Engineer: The target is acylphosphatase: MARTVRVHLIIHGLVQGVWYRKHAAEEARRSGLAGYVRNLPDGSVEAEAEGEPDAVDRFVQWCGKGPPLARVQQVQVSPRPVIGQAGFAVVR

The starting nanobody, numbered sequentially like the target, is: QLQLVESGGGLVQAGGSLRLSCTASGSTDYSGWFRQGPGKEREFVAYINGLVGSTYYADSVKGRFTISRDNAKNTLYLQMNSLKSEDTAVYYCAAARESDDGIPVWGKGTRVTVSS

A model of the two together, with the target as the first chain:
Amino acid sequence: MARTVRVHLIIHGLVQGVWYRKHAAEEARRSGLAGYVRNLPDGSVEAEAEGEPDAVDRFVQWCGKGPPLARVQQVQVSPRPVIGQAGFAVVR
Amino acid sequence: QLQLVESGGGLVQAGGSLRLSCTASGSTDYSGWFRQGPGKEREFVAYINGLVGSTYYADSVKGRFTISRDNAKNTLYLQMNSLKSEDTAVYYCAAARESDDGIPVWGKGTRVTVSS
């Protein structure tokens, strides 16, 4: 049986104003993941990613690195119910 | 398009101080300083998230450098104290706006040389 998982991420550090959202969306789409990424008012980045477990794991690992200008300090990961989302969006 | 002009670089003796400025052509939401020493990769120095008021510093400059800004003048500052020879580099201002999806733009750099 094909399995789908969904995770919620809060990414802390120097992660806003460094093109994080664009690169995260590119990584998610390349891996066939659905979800979203957005900046939070506290300076962190929020994302959810839904898809194959291995692809979600790779995306979470990428989020800990970020794009070259980012300085990721922490990634908080929590499971979420699958909702059957299509596509990956940058949310404002 | 947002444009950035750095100034304030120069030659200074070790232990001395220098203040860099970066004037933007408009308001910015995110801004910071990076530097590139001879034969080295560009490295992070200091950063302000102006939307939330947070600041970040590289470990190598904590306690010696202070980042600040004057929003009325669209100017970012880097006060550099207790300068060391390893601080010798070209210093680049970077800034971004939320309306530009947080895509950073860069200044052309200002050279700082710290002599012993």

Analyst: Every structure and effect on binding here comes from computation, not experiment.

Engineer: The first trial is V52N. Binder V52 rests against target loop residue D42. Is the change predicted to weaken or strengthen the grip?

Analyst: Neither, the predicted grip is essentially unchanged, so the parent sequence keeps V52. N52 hydrogen-bonds to the backbone of D42, perhaps an even trade for valine's packing.

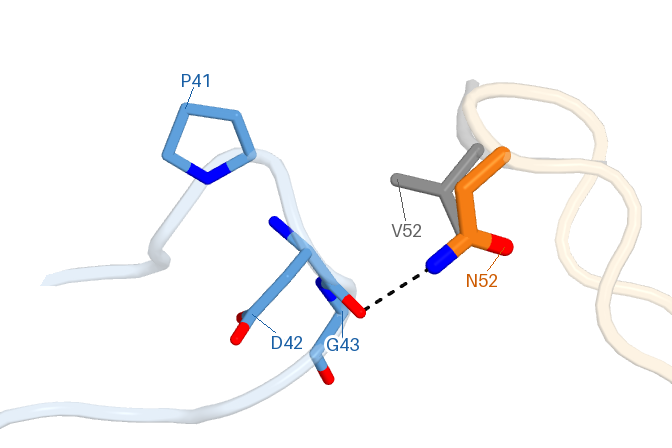
V52N near target P41, D42 and G43, with the old side chain gray, the new one orange and target residues blue. Only one of the repeated predictions is pictured each time, with dashes for its possible hydrogen bonds; the text goes by what most predictions agree on, which may be fewer bonds.

Engineer: Binder N49 hydrogen-bonds to Q16, in a target loop. Compared with the parent sequence, does N49L improve predicted binding?

Analyst: No, predicted binding declines sharply, and N49 stays. No reliable bound arrangement emerges. Leucine's side chain cannot form the hydrogen bond, which may explain the loss.

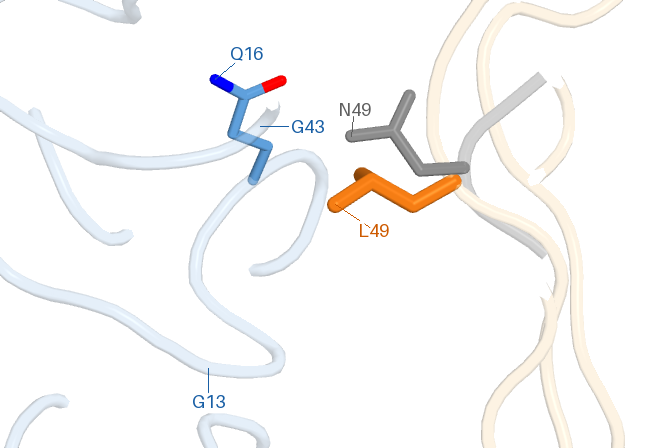
N49L laid onto the parent's pose, with target G13, Q16 and G43.

Engineer: Binder Y30 lies against target Q16 and G17 and hydrogen-bonds to N39. Would dropping Y30W mean missing a better binder?

Analyst: No, drop it; computed binding is far weaker. The variant cannot be placed with confidence, but the bulkier indole may not fit where tyrosine meets the loop.

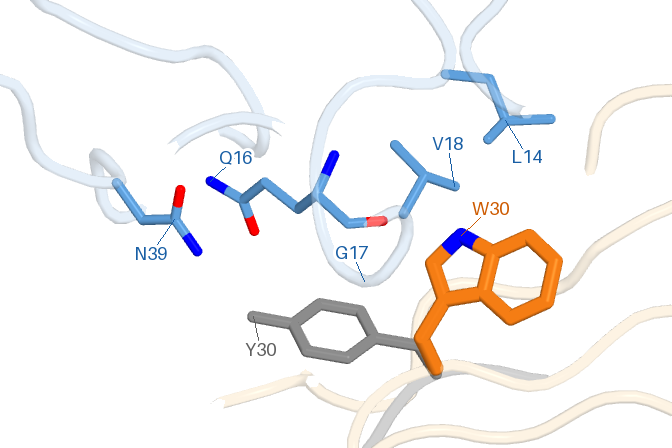
Y30W laid onto the parent's pose, with target Q16, G17 and N39.

Engineer: Binder I103, in CDR3, contacts target W19. Is I103L likely to gain or lose affinity?

Analyst: Likely neither; predicted affinity holds, and the parent sequence stands. Leucine also contacts W19, as might be expected of an isomer. Binder F34 loses its packing with target L69, and hydrogen bonds from binder E98 to target N39 and from binder D101's backbone to target R21 disappear, without evident net cost.

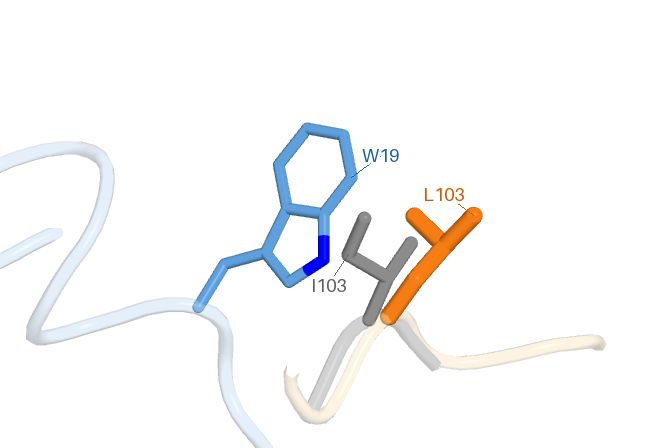
I103L beside target W19.

Engineer: Back at binder N49, the partner of target Q16, does N49D weaken or strengthen the modelled grip?

Analyst: It greatly weakens the modelled grip, so N49 remains. There is no trustworthy pose to inspect. Aspartate keeps asparagine's shape but adds charge and cannot donate a hydrogen bond. Together with leucine, this suggests that the neutral amide matters.

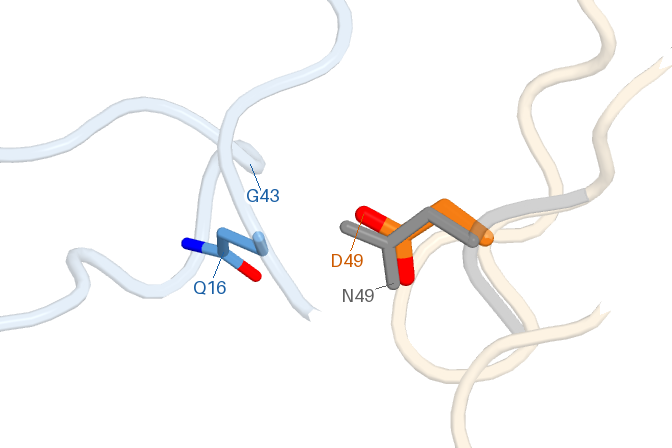
N49D laid onto the parent's pose, with target Q16 and G43.

Engineer: I103K puts lysine where isoleucine meets target W19. Does that version improve on the parent sequence?

Analyst: Yes, predicted binding improves, and I103K is carried forward. Lysine still lies against W19. Its long chain can follow the indole surface and its charge may interact favorably with the ring, though the contacts show only packing.

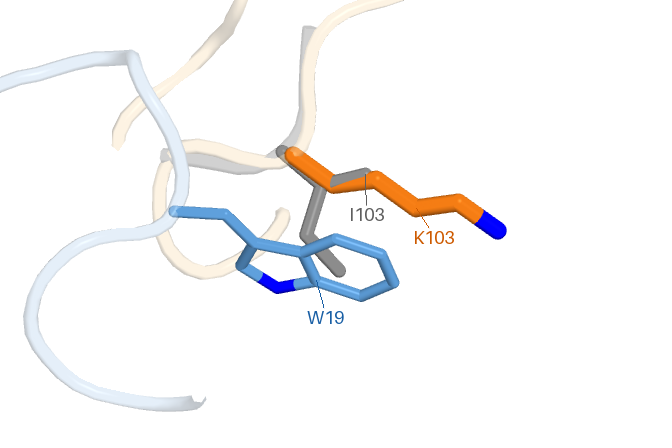
I103K beside target W19.

Engineer: K103F replaces that lysine against target W19 with an aromatic ring. If I set it aside, do I miss a better binder?

Analyst: No, expected binding declines, so K103 stays. Phenylalanine touches W19 too, so contact alone doesn't explain the difference. Lysine's charge or flexibility may be what counts.

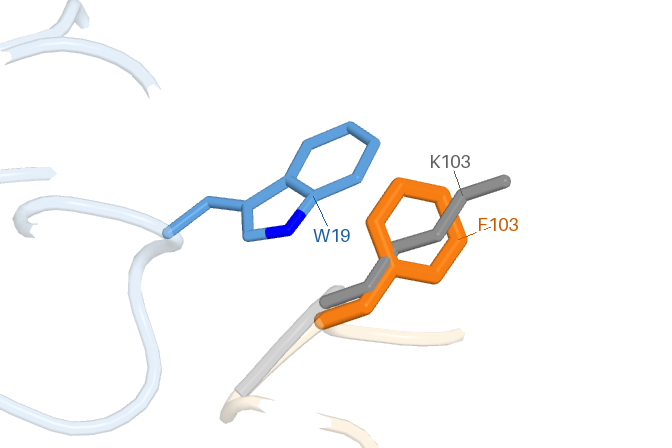
K103F beside target W19.

Engineer: This trial combines Y56F and S99D. Binder Y56 sits against target strand residue G13 and hydrogen-bonds to its backbone, while binder S99 has no lasting contact. Is affinity likely to rise or fall?

Analyst: It is predicted to rise, and both changes enter the parent sequence. F56 gives up the hydrogen bond but packs against both G13 and L14 of the target. D99 only grazes target R92, and binder D101 swaps its backbone hydrogen bond with target helix residue R21 for a salt bridge. Better nonpolar packing or added negative charge near arginines could help, but neither change can be credited alone.

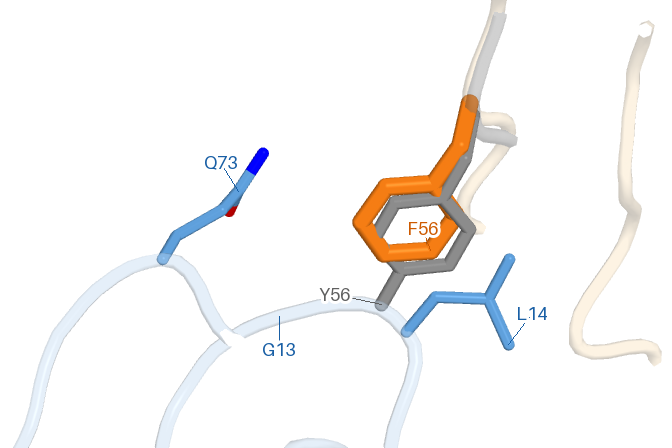
Y56F with target G13, L14 and Q73.

Engineer: Binder Y47 leans on target L14 and hydrogen-bonds to the backbone of Q16. Does Y47I loosen or tighten the grip?

Analyst: It loosens the predicted grip greatly and is not kept. Isoleucine still reaches L14 but lacks the hydrogen bond. Binder V52 gains contact with target G43, while binder D101 loses its salt bridge to target R21 and binder P104 parts from target V18. A short, branched side chain probably fills the ring's space poorly, shifting the interface.

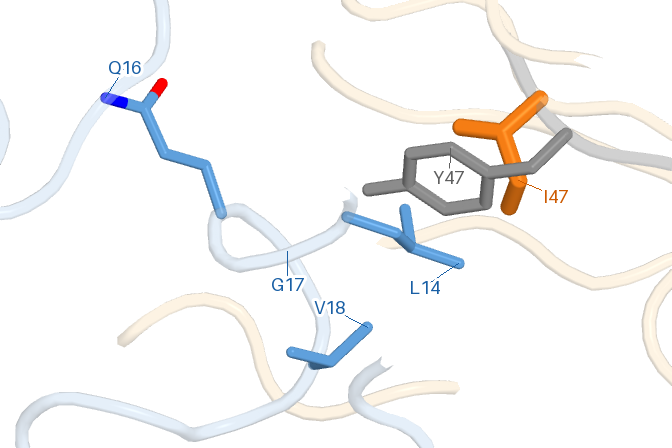
Y47I with target L14, Q16, G17 and V18.

Engineer: Y30T and K103V come together. In the parent sequence, Y30 covers target Q16 and G17, and K103 meets target W19. Does this version bind better?

Analyst: No, computed binding falls steeply, and neither change is retained. The complex has no dependable pose. Both side chains become shorter and may no longer reach their partners, but their effects cannot be separated.

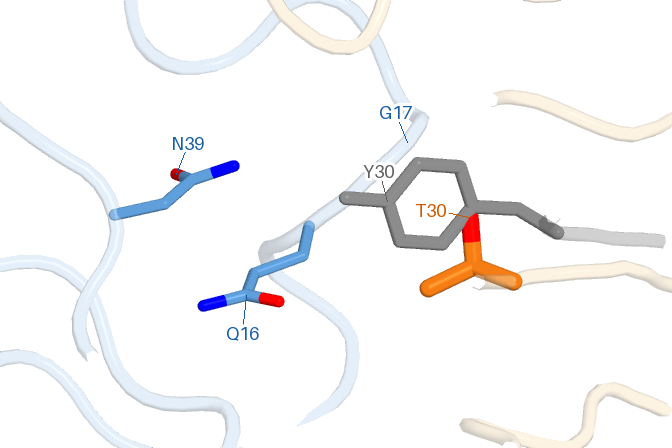
Y30T with target Q16, G17 and N39.

Engineer: Y47V replaces the tyrosine that touches target L14 and bonds to the Q16 backbone. Would leaving it out cost me a better binder?

Analyst: No, leave it out; predicted binding is much poorer. Valine keeps the L14 contact without the hydrogen bond. Binder V52 picks up target P41 and G43, and binder D101's salt bridge moves from target R21 to R92. As with isoleucine, the interface seems to rearrange around a side chain too small for the site.

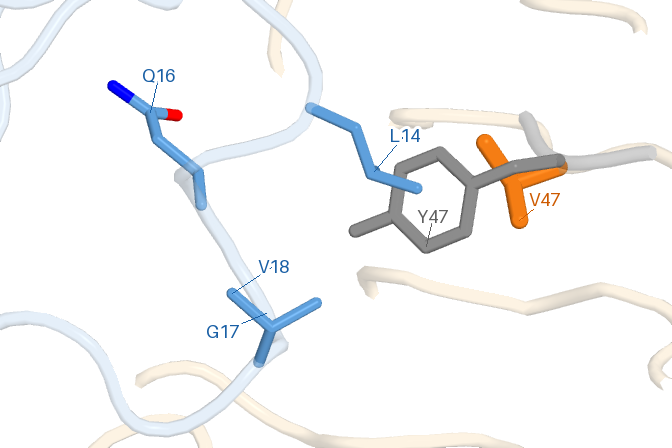
Y47V with target L14, Q16, G17 and V18.

Engineer: V52L lengthens the binder side chain resting on target D42. Assess whether it is likely to gain or lose affinity.

Analyst: It is predicted to lose a great deal, so V52 stays. Leucine touches target P41 as well as D42, which doesn't explain the drop. Since asparagine is tolerated, extra nonpolar bulk may sit badly against this loop.

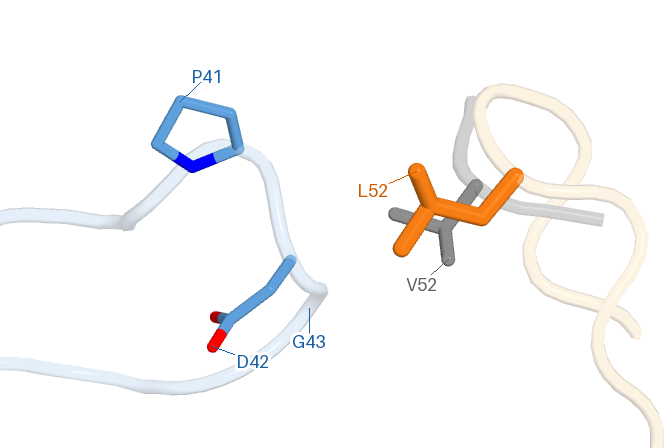
V52L with target P41, D42 and G43.

Engineer: Y47M puts a flexible chain where tyrosine meets target L14 and the Q16 backbone. Does that weaken or strengthen the grip?

Analyst: It weakens the computed grip, though less than isoleucine or valine, and the parent sequence is unchanged. Methionine reaches target L14, G17 and V18, without the hydrogen bond. Its length may partly make up for the missing ring.

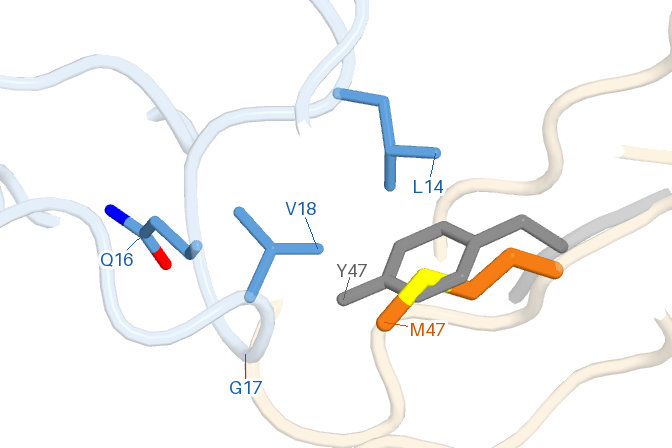
Y47M with target L14, Q16, G17 and V18.

Engineer: Binder F56 lies across target G13 and L14. Does F56V bind better than the parent sequence?

Analyst: No, modelled binding declines, and F56 is retained. Valine makes no persistent contact with the target, probably because it is too short to reach the strand.

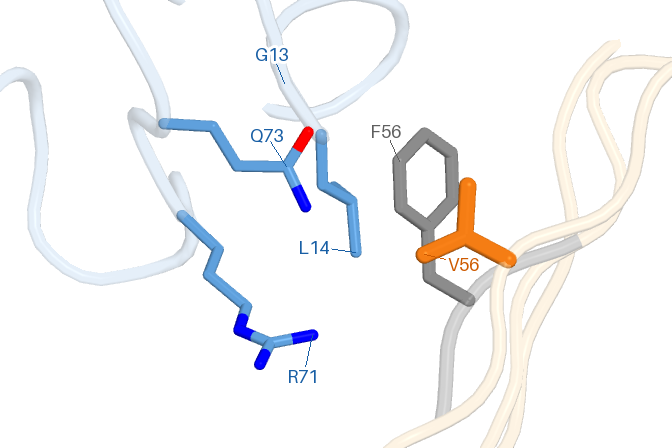
F56V with target G13, L14, R71 and Q73.

Engineer: Y47F removes the hydroxyl from the tyrosine that contacts target L14 and bonds to the Q16 backbone. Would dropping it mean missing a better binder?

Analyst: Yes, keep it; it is predicted to bind better and joins the parent sequence. F47 holds the L14 contact without the hydrogen bond. Set beside isoleucine, valine and methionine, this suggests that the ring is the important part. The hydroxyl's bond may not repay the cost of taking it out of water.

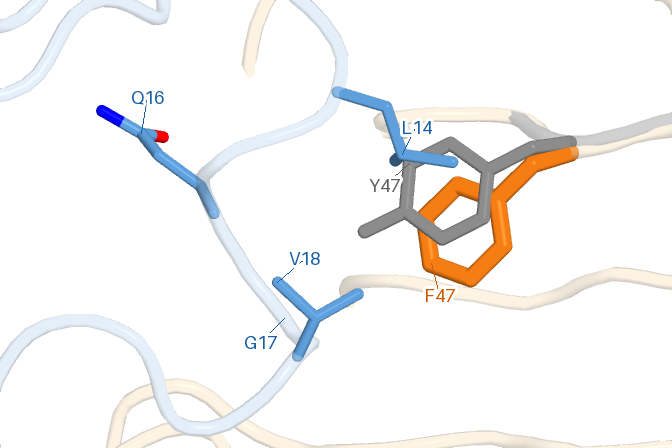
Y47F with target L14, Q16, G17 and V18.

Engineer: Binder Y30 rests on target Q16 and G17. Is Y30K likely to gain or lose affinity?

Analyst: A large loss is predicted, so Y30 stays. Lysine touches the same residues, but binder D101 loses a hydrogen bond to target W19. A flat ring of tyrosine's size probably covers the exposed backbone at G17 better than a flexible, charged chain does.

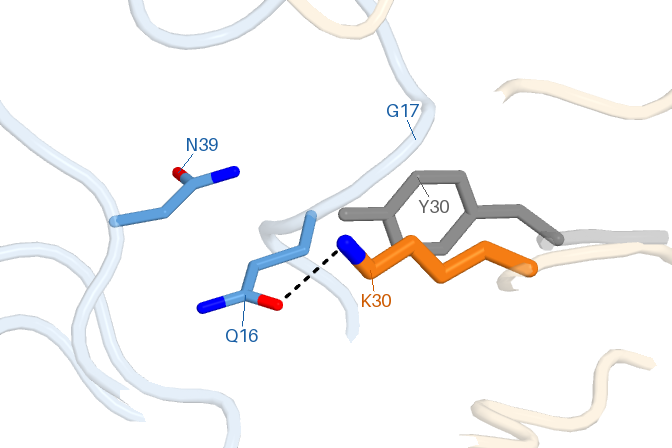
Y30K with target Q16, G17 and N39.

Engineer: Which design is best overall?

Analyst: The one carrying Y47F, Y56F, S99D and I103K, predicted to bind far better than the starting nanobody: QLQLVESGGGLVQAGGSLRLSCTASGSTDYSGWFRQGPGKEREFVAFINGLVGSTFYADSVKGRFTISRDNAKNTLYLQMNSLKSEDTAVYYCAAAREDDDGKPVWGKGTRVTVSS

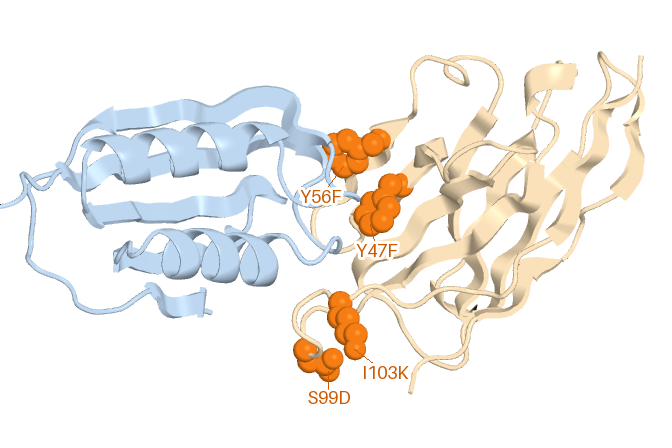
The whole final complex, with the target pale blue, the binder pale orange and side chains that differ from the start as orange spheres.

Engineer: What does this target want from a binder?

Analyst: The predictions favor aromatic rings along the target stretch from G13 to G17: tyrosine at binder position 30, and phenylalanine at 47 and 56 against target L14, although the gain with Y56F is seen only alongside S99D. They also favor asparagine at 49 to bond with target Q16, a compact valine or asparagine at 52 beside target D42, and lysine at 103 against target W19.

In the confidently modelled final interface, binder E98 and D101 form salt bridges with target R21, binder D101 and G102 hydrogen-bond to target W19, binder F34, P104 and W106 gather around target L69, and binder F44 meets target L14 and R71. Those positions are never varied, so their preferences are unknown.

The predictions argue against replacing the rings at 47 or 56 with aliphatic chains, and against tryptophan or lysine at 30, leucine or aspartate at 49, leucine at 52, and phenylalanine in place of lysine at 103.